Student: How does a binder grip a surface where oily and aromatic side chains lie among acids and arginines? That is the problem at this site, formed mostly of strands, on a Knr4/Smi1-like domain-containing protein from Acinetobacter.

The target sequence is MIKFPKLQDFQYVSEFQHWFASIENQWVDVLIPNEYAEIFPEQQFDFLKLAEPLVTDLVQFGEQYIQQFSALDLSNGELNSIRYHAFNHISCIELCYIFEQDPNFLWSVAFEQNPQKGDRLDVGCSSLDYGYNAIILHREPI

The starting minibinder, 63 residues long, is RRRRVFRIPAGKMEDTLDTIRAKGYEDIEVIRDDDGDIDRIIVDLPSGDTVVLVADDSIEYLQ

Predicted structure:
């Protein structure tokens, strides 16, 4: 079970332009990008927090989604981070993974919240039964 | 031992590198693309952790 950090556990790291906290015992970072340190991004944190009861299921789906589209035989991905991400002004929860079969790349799946749960199709993604839709798949060198 | 990945707007990567150097980080690797723009900045921390800053030029992620 993944429990999100408390609001007061977040710290701003100015050289990295993010509010950041780690999930204890999981080595997973929760990241919210923000240019300014003066105001904690509470709305973005609240958006991420809504997913907390489902995040374990989203992590499993995100890994399976990556495996479906990868030409590599990927398995047992390590969740690296959970991020707030805005895509075309749509708020997303993004799950980022590192696989030992592809260790120099970060694989990411961004989910939008879908109130009509699991019935929407979007560009290159499929609906989930959890009220979230995968809308972006990304692989980037790290 | 841990890799911590931060996405930085591509247009801010040079300023971010200057800030990192000014703050006294010592083990810094800069990886540039074929156009000479910074693609990644890798900082090895004394703790053994690694920070990777990745240039993000995708408008889809909106800052």
């Amino acid at each position: 079970m993944i429990k999100f950090p408390k609001l007061q556990d977040f710290q701003y790291v100015s050289e990295f332009q993010h509010w950041f906290a780690s999930i204890e015992n999981q080595w997973v970072d929760v990241l919210i990008p923000n240019e300014y340190a003066e105001i904690f991004p509470e709305q973005q944190f609240d958006f991420l927090k809504l997913a907390e009861p489902l995040v374990t299921d989203l992590v499993q789906f995100g890994e399976q989604y990556i495996q479906q589209f990868s030409a590599l035989d990927l398995s047992n991905g390590e969740l690296n981070s959970i991020r707030y991400h805005a895509f075309n002004h749509i708020s997303c929860i993004e799950l980022c993974y590192i696989f030992e079969q592809d260790p120099n790349f970060l694989w990411s799946v961004a989910f939008e919240q879908n109130p009509q749960k699991g019935d929407r199709l979007d560009v290159g993604c499929s609906s989930l039964d959890y009220g979230y839709n995968a809308i972006i798949l990304h692989r980037e060198p790290i | 031992r841990r890799r911590r990945v931060f996405r930085i707007p591509a247009g801010k990567m040079e300023d971010t590198l200057d800030t990192i150097r000014a703050k006294g980080y010592e083990d810094i690797e800069v990886i540039r693309d074929d156009d000479g723009d910074i693609d990644r900045i890798i900082v090895d921390l004394p703790s053994g952790d690694t920070v990777v800053l990745v240039a993000d030029d995708s408008i889809e992620y909106l800052q």

Tutor: It has to cover the nonpolar patches while leaving charged groups either a partner or access to water. Every structure and binding outcome here comes from computation, and none has been checked by experiment.

Student: What's the verdict on the binder replacements T16R and V43I?

Tutor: Favorable: predicted binding is stronger. In the binder's helix, T16 only grazes target E15 and Q17, whereas arginine hydrogen-bonds to the backbone of target S14 and E15 and lies against Q17. In the third strand, isoleucine reaches target F16, where valine has no lasting contact. Extra reach may help at either position. Both carry forward into the current lead.

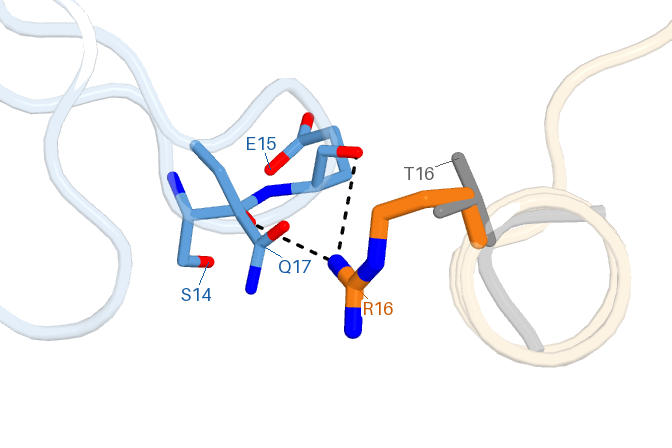
T16R beside target S14, E15 and Q17, with the old side chain gray, the new one orange and target residues blue. The close-ups each come from a single predicted structure, whose polar contacts are dashed; some don't hold up in repeat predictions, and the text doesn't count them.

Student: Where does the V5F, F6L and R7H variant land relative to the current lead?

Tutor: Far below it, with no reliable binding position predicted. In the lead's first strand, V5 rests on target L106 and I142, F6 meets target F16, H18 and L31, and R7 forms salt bridges with target E94 and E140. Histidine is shorter than arginine and mostly neutral, so it probably cannot keep those bridges, but the two changes of shape could matter as much.

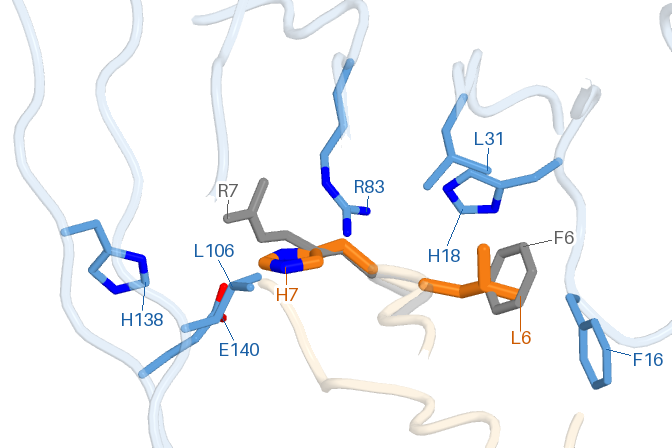
R7H and F6L laid onto the lead's pose, near target F16, H18, L31, R83 and E140.

Student: With F6V alone, does binding go down?

Tutor: Yes, it is predicted to drop. Valine touches target H18 and F20 but misses F16 and L31, and binder R2 loses its hydrogen bond to the backbone of target W27. A small branched side chain seems unable to span the patch that the ring covers.

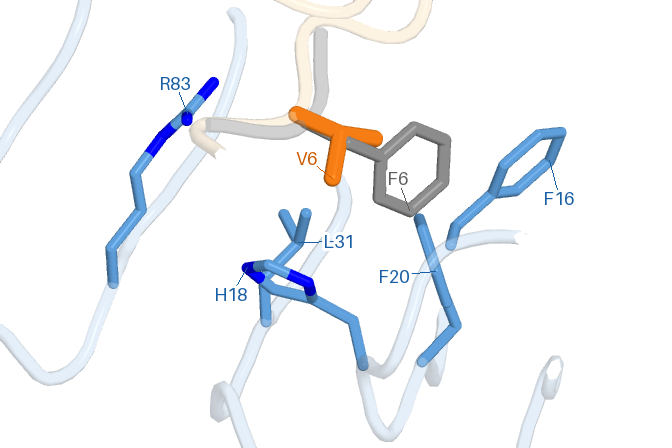
F6V among target F16, H18, F20 and L31.

Student: Would R4L, K23R and Y25R compromise the binder's hold?

Tutor: Yes, severely in the prediction, which settles on no trustworthy arrangement. In the lead, first-strand R4 pairs with target D29, while K23 in the helix and Y25 in the following loop both engage target E15. Leucine cannot form a salt bridge, and the arginines may fit poorly despite their suitable charge. The separate effects are unknown.

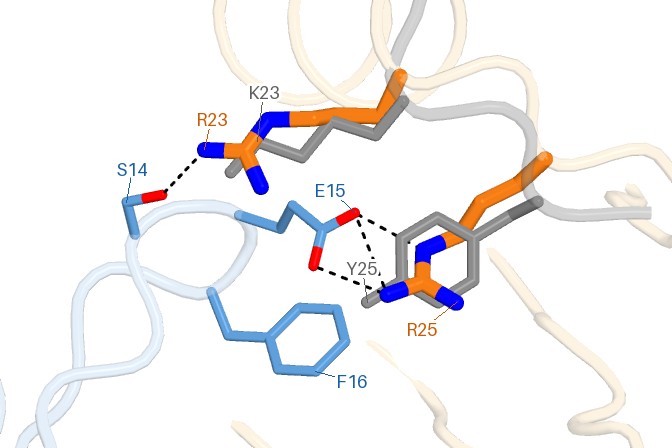
K23R and Y25R near target S14, E15 and F16.

Student: What's the verdict on R4Y, R16L and Y25W?

Tutor: Strongly unfavorable: predicted binding is much weaker, and the binder cannot be placed with confidence. The variant gives up the charge facing target D29, the side chain bonding to the backbone of target S14 and E15, and the tyrosine hydroxyl beside E15. Losing these polar partners together is a plausible cause.

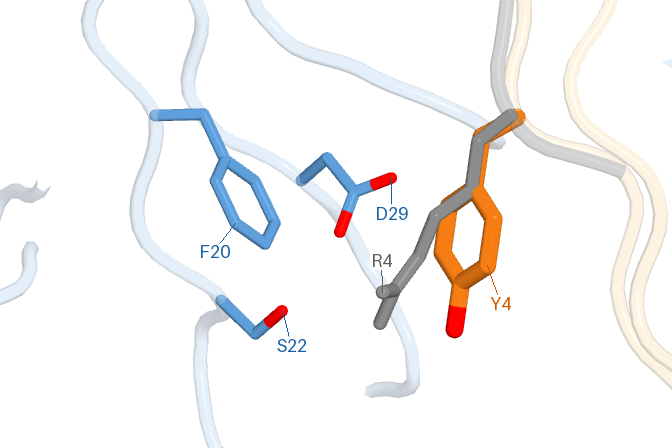
R4Y laid onto the lead's pose, near target F20, S22 and D29.

Student: Where does R4I with F6L land?

Tutor: Far below the current lead in predicted binding. Leucine keeps the ring's packing partners and adds target F20. Isoleucine also touches F20, but the salt bridge to target D29 is gone. Farther away, binder K23 loses its bonds to target S14 and E15, and binder R2 its bond to target W27. Nonpolar contact apparently does not make up for these losses.

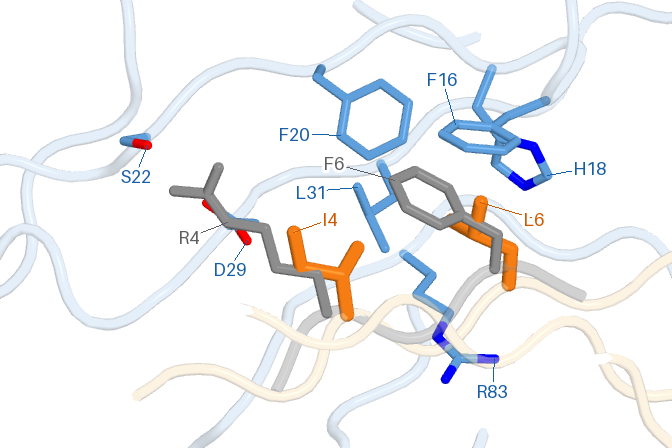
F6L and R4I with target F16, H18, F20, D29 and L31.

Student: Does binding fall after R3A and E60T?

Tutor: Yes, computed binding weakens. Alanine keeps the first strand's backbone hydrogen bond to target N80, but loses arginine's packing on target I98 and I142 and its bond to the backbone of P103. In the fifth strand, threonine gives up glutamate's contact with target A86. Either shortening could be responsible.

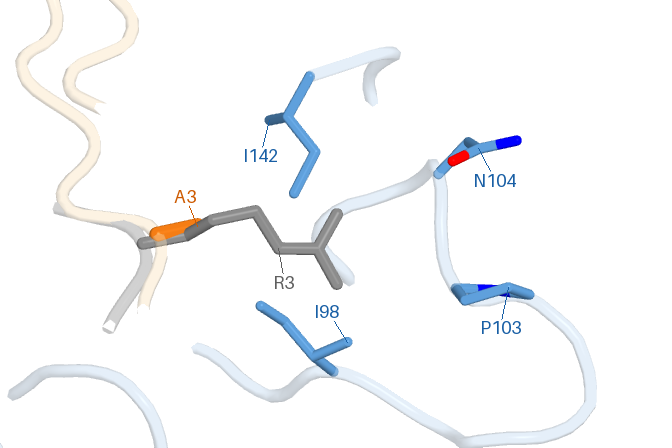
R3A near target I98, P103, N104 and I142.

Student: Would Y25D loosen the hold?

Tutor: Yes, a looser hold is expected. Tyrosine hydrogen-bonds to target E15 and leans on E15 and F16, while aspartate makes no stable contact. Binder T19, I20 and K23 also lose contacts along that target loop. The tyrosine may help seat the helix, and an acid is a poor partner for glutamate.

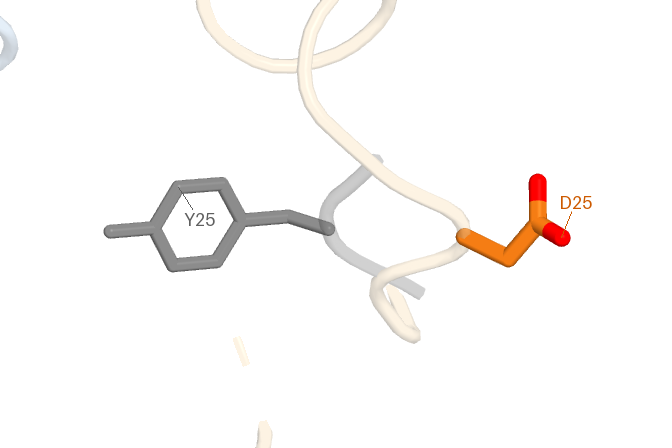
Y25D with the old binder laid onto the new pose, and no target residue near enough to draw.

Student: And the verdict on V5E?

Tutor: Very unfavorable: the prediction is much worse and yields no dependable complex. Valine sits against target L106 and I142 while its backbone bonds to target R83. Glutamate would bring a charge into that oily spot, probably at a high cost in lost hydration.

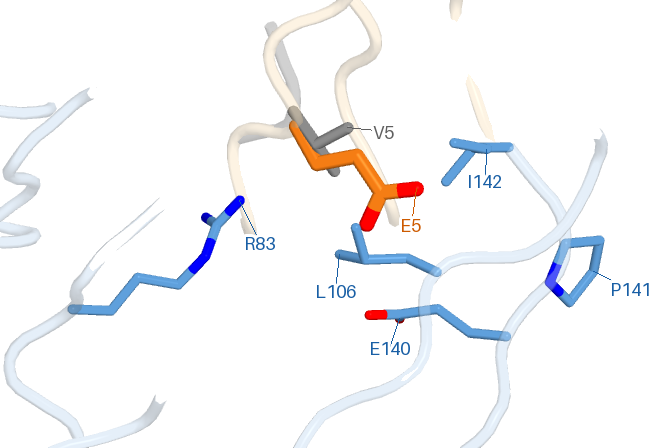
V5E laid onto the lead's pose, near target R83, L106, E140 and I142.

Student: Where does A55S land against the current lead?

Tutor: Above it in predicted binding, so this variant becomes the current lead. Neither residue at this fourth-strand position holds a contact with the target. Elsewhere, binder V54, E60 and Q63 gain packing on target E140, R139 and F69 respectively, while binder R7, K23 and Y25 each lose a contact. The binder may settle differently, but the contacts don't explain why serine would cause that.

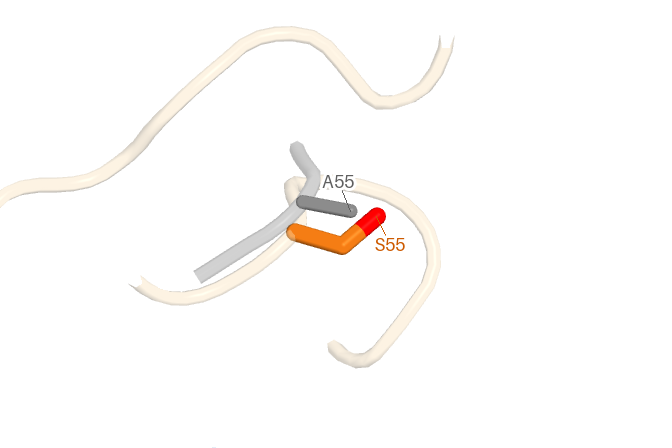
A55S, with no target residue near enough to draw.

Student: Does binding go down with R4T, I20V and V51I?

Tutor: No, it is predicted to stay level, and the lead is unchanged. Threonine lacks arginine's salt bridge to target D29 and its bond to S22, but hydrogen-bonds to D29 and still touches F20. Binder positions 20, in the helix, and 51, in the fourth strand, both stay against target F16. A neutral polar partner for D29 may suffice, at least in this combination.

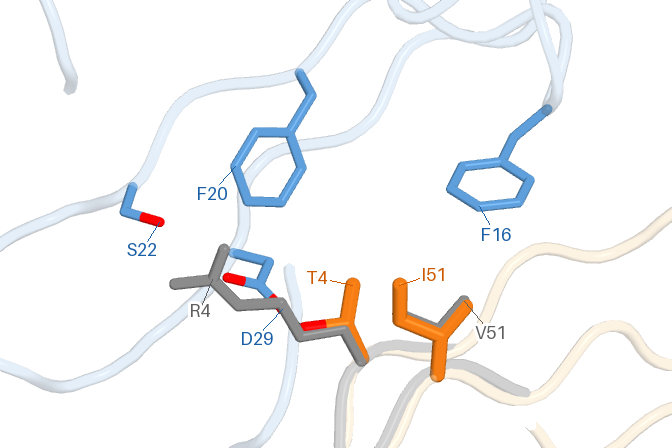
R4T and V51I with target F16, F20, S22 and D29.

Student: Would Y25A with E60N compromise the hold?

Tutor: Yes, the modelled hold is far weaker. Alanine loses tyrosine's hydrogen bond and packing with target E15. In the current lead, E60 has both a salt bridge and a backbone hydrogen bond with target R139, whereas asparagine merely brushes target H138. Two separate regions lose their attachments, which may explain the size of the drop.

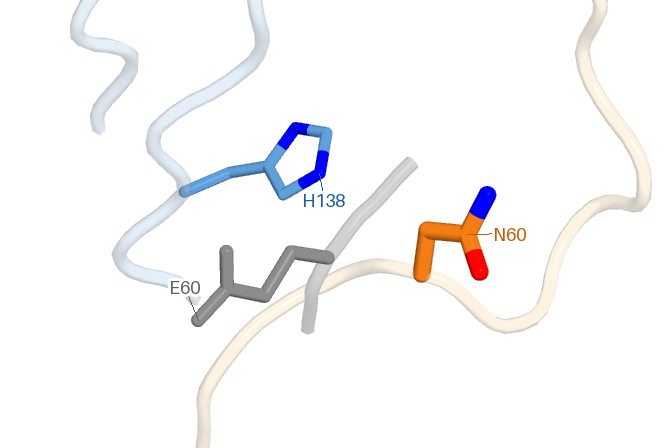
E60N near target H138, with the old binder laid onto the new pose.

Student: What's the verdict on R4L with R40F?

Tutor: Unfavorable, with much weaker predicted binding. Leucine hardly reaches target D29 and loses the contacts with F20 and S22. In the third strand, phenylalanine keeps target P141 but loses I142. This fits the idea that D29 needs a polar partner, although R40F may share the blame.

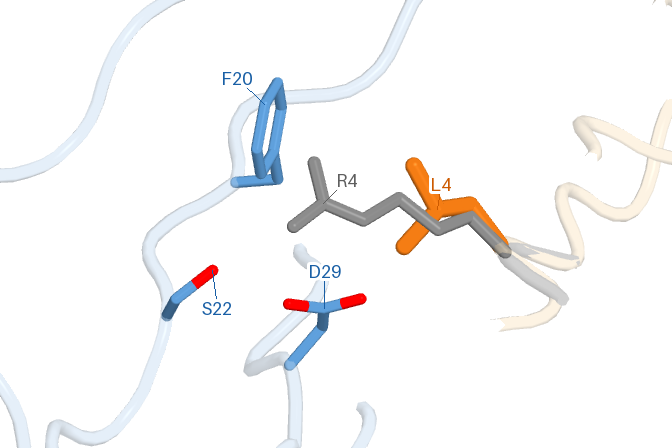
R4L near target F20, S22 and D29.

Student: Where does the I8F, D39I and L53F variant land?

Tutor: Below the current lead, by prediction. Binder F8 lies against target F16 and Q17, where isoleucine only skims F16 and H18. Binder F53 keeps contact with target F16, and position 39 loses a faint touch on target P141. Meanwhile binder F6 loses target L31, and binder R2 its bond to target W27. The added rings may crowd the area and shift the first strand.

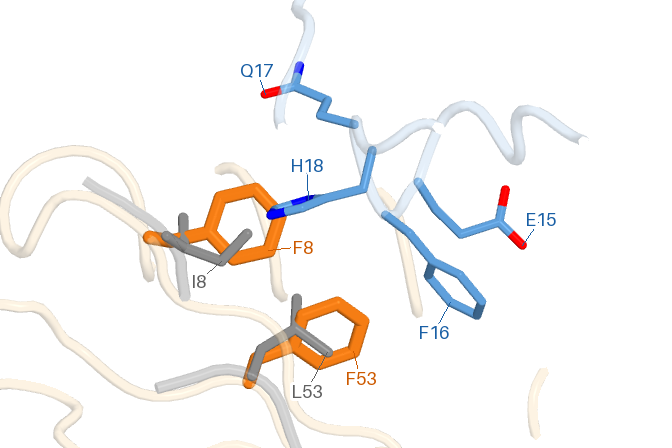
I8F and L53F with target E15, F16, Q17 and H18.

Student: Does binding drop after F6Y and L62Q?

Tutor: Yes, predicted binding drops sharply. Tyrosine keeps phenylalanine's packing partners. In the fifth strand, though, L62 nestles against target W107 and L137 and pairs with the L137 backbone, and glutamine keeps none of this. That makes L62Q the likelier cause, without ruling out a cost from the added hydroxyl.

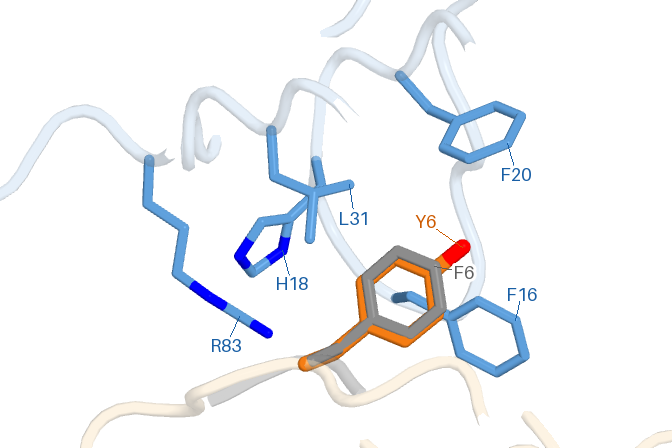
F6Y among target F16, H18, F20 and L31.

Student: Would K12Q weaken the hold?

Tutor: Unlikely; the computed hold is about the same, and the lead stays as it is. The helix trades a salt bridge with target E35 for hydrogen bonds to target Q17 and E35, so a positive charge seems optional here.

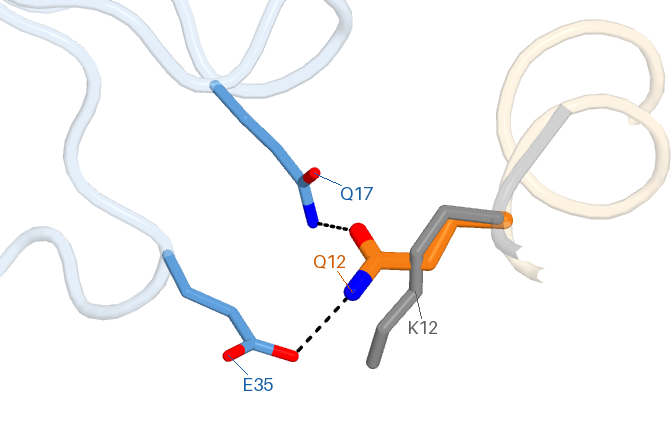
K12Q beside target Q17 and E35.

Student: What's the verdict on S58V, I59V and Y61R?

Tutor: Favorable: predicted binding is stronger, and all three are kept. The loop valines retain the earlier contacts, position 58 with target P141 and position 59 with target H138 and E140. In the fifth strand, arginine keeps tyrosine's packing on target I136 and H138 and adds F87. Binder R40 also gains a hydrogen bond to the backbone of target I142, though binder R4 and E60 lose some packing. Arginine's long side chain may cover this surface better, but no replacement is tested alone.

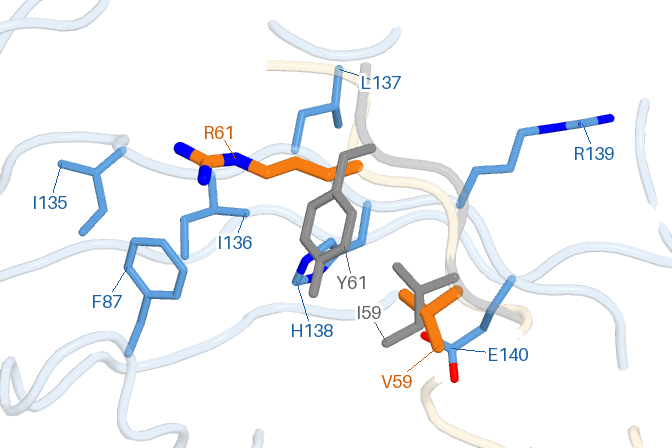
Y61R and I59V with target F87, I136, H138 and E140.

Student: Which design is best overall?

Tutor: That one, carrying T16R, V43I, A55S, S58V, I59V and Y61R. It is predicted to bind far better than the start, with a confidently modelled interface.

Its sequence is RRRRVFRIPAGKMEDRLDTIRAKGYEDIEVIRDDDGDIDRIIIDLPSGDTVVLVSDDVVERLQ

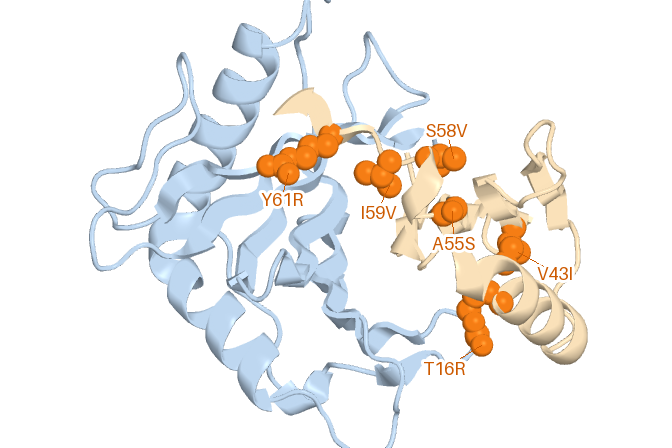
The final complex, with the target pale blue, the binder pale orange and side chains that differ from the start as orange spheres.

Student: So what does this target want from a binder?

Tutor: The predictions favor a first strand that matches the mixed surface residue by residue. That means a compact nonpolar V5 against target L106 and I142, the F6 ring across target F16, H18 and L31, and arginine or threonine at position 4 for target D29. Binder R3 reaches target I98 and P103, and binder R7 pairs with target E94 and E140, though neither is changed alone.

Around target E15, they favor hydrogen-bond donors with reach, binder Y25 and R16, with aliphatic side chains at binder positions 20, 43, 51 and 53 surrounding target F16. Along target I136 to R139, they favor backbone pairing supported by an acidic E60, a long R61 and a nonpolar L62, although that evidence comes from combined replacements.

The predictions argue against an acid at binder position 5 or 25, a small side chain at 6, a purely oily one at 4, extra rings around target F16, and a polar residue in place of binder L62.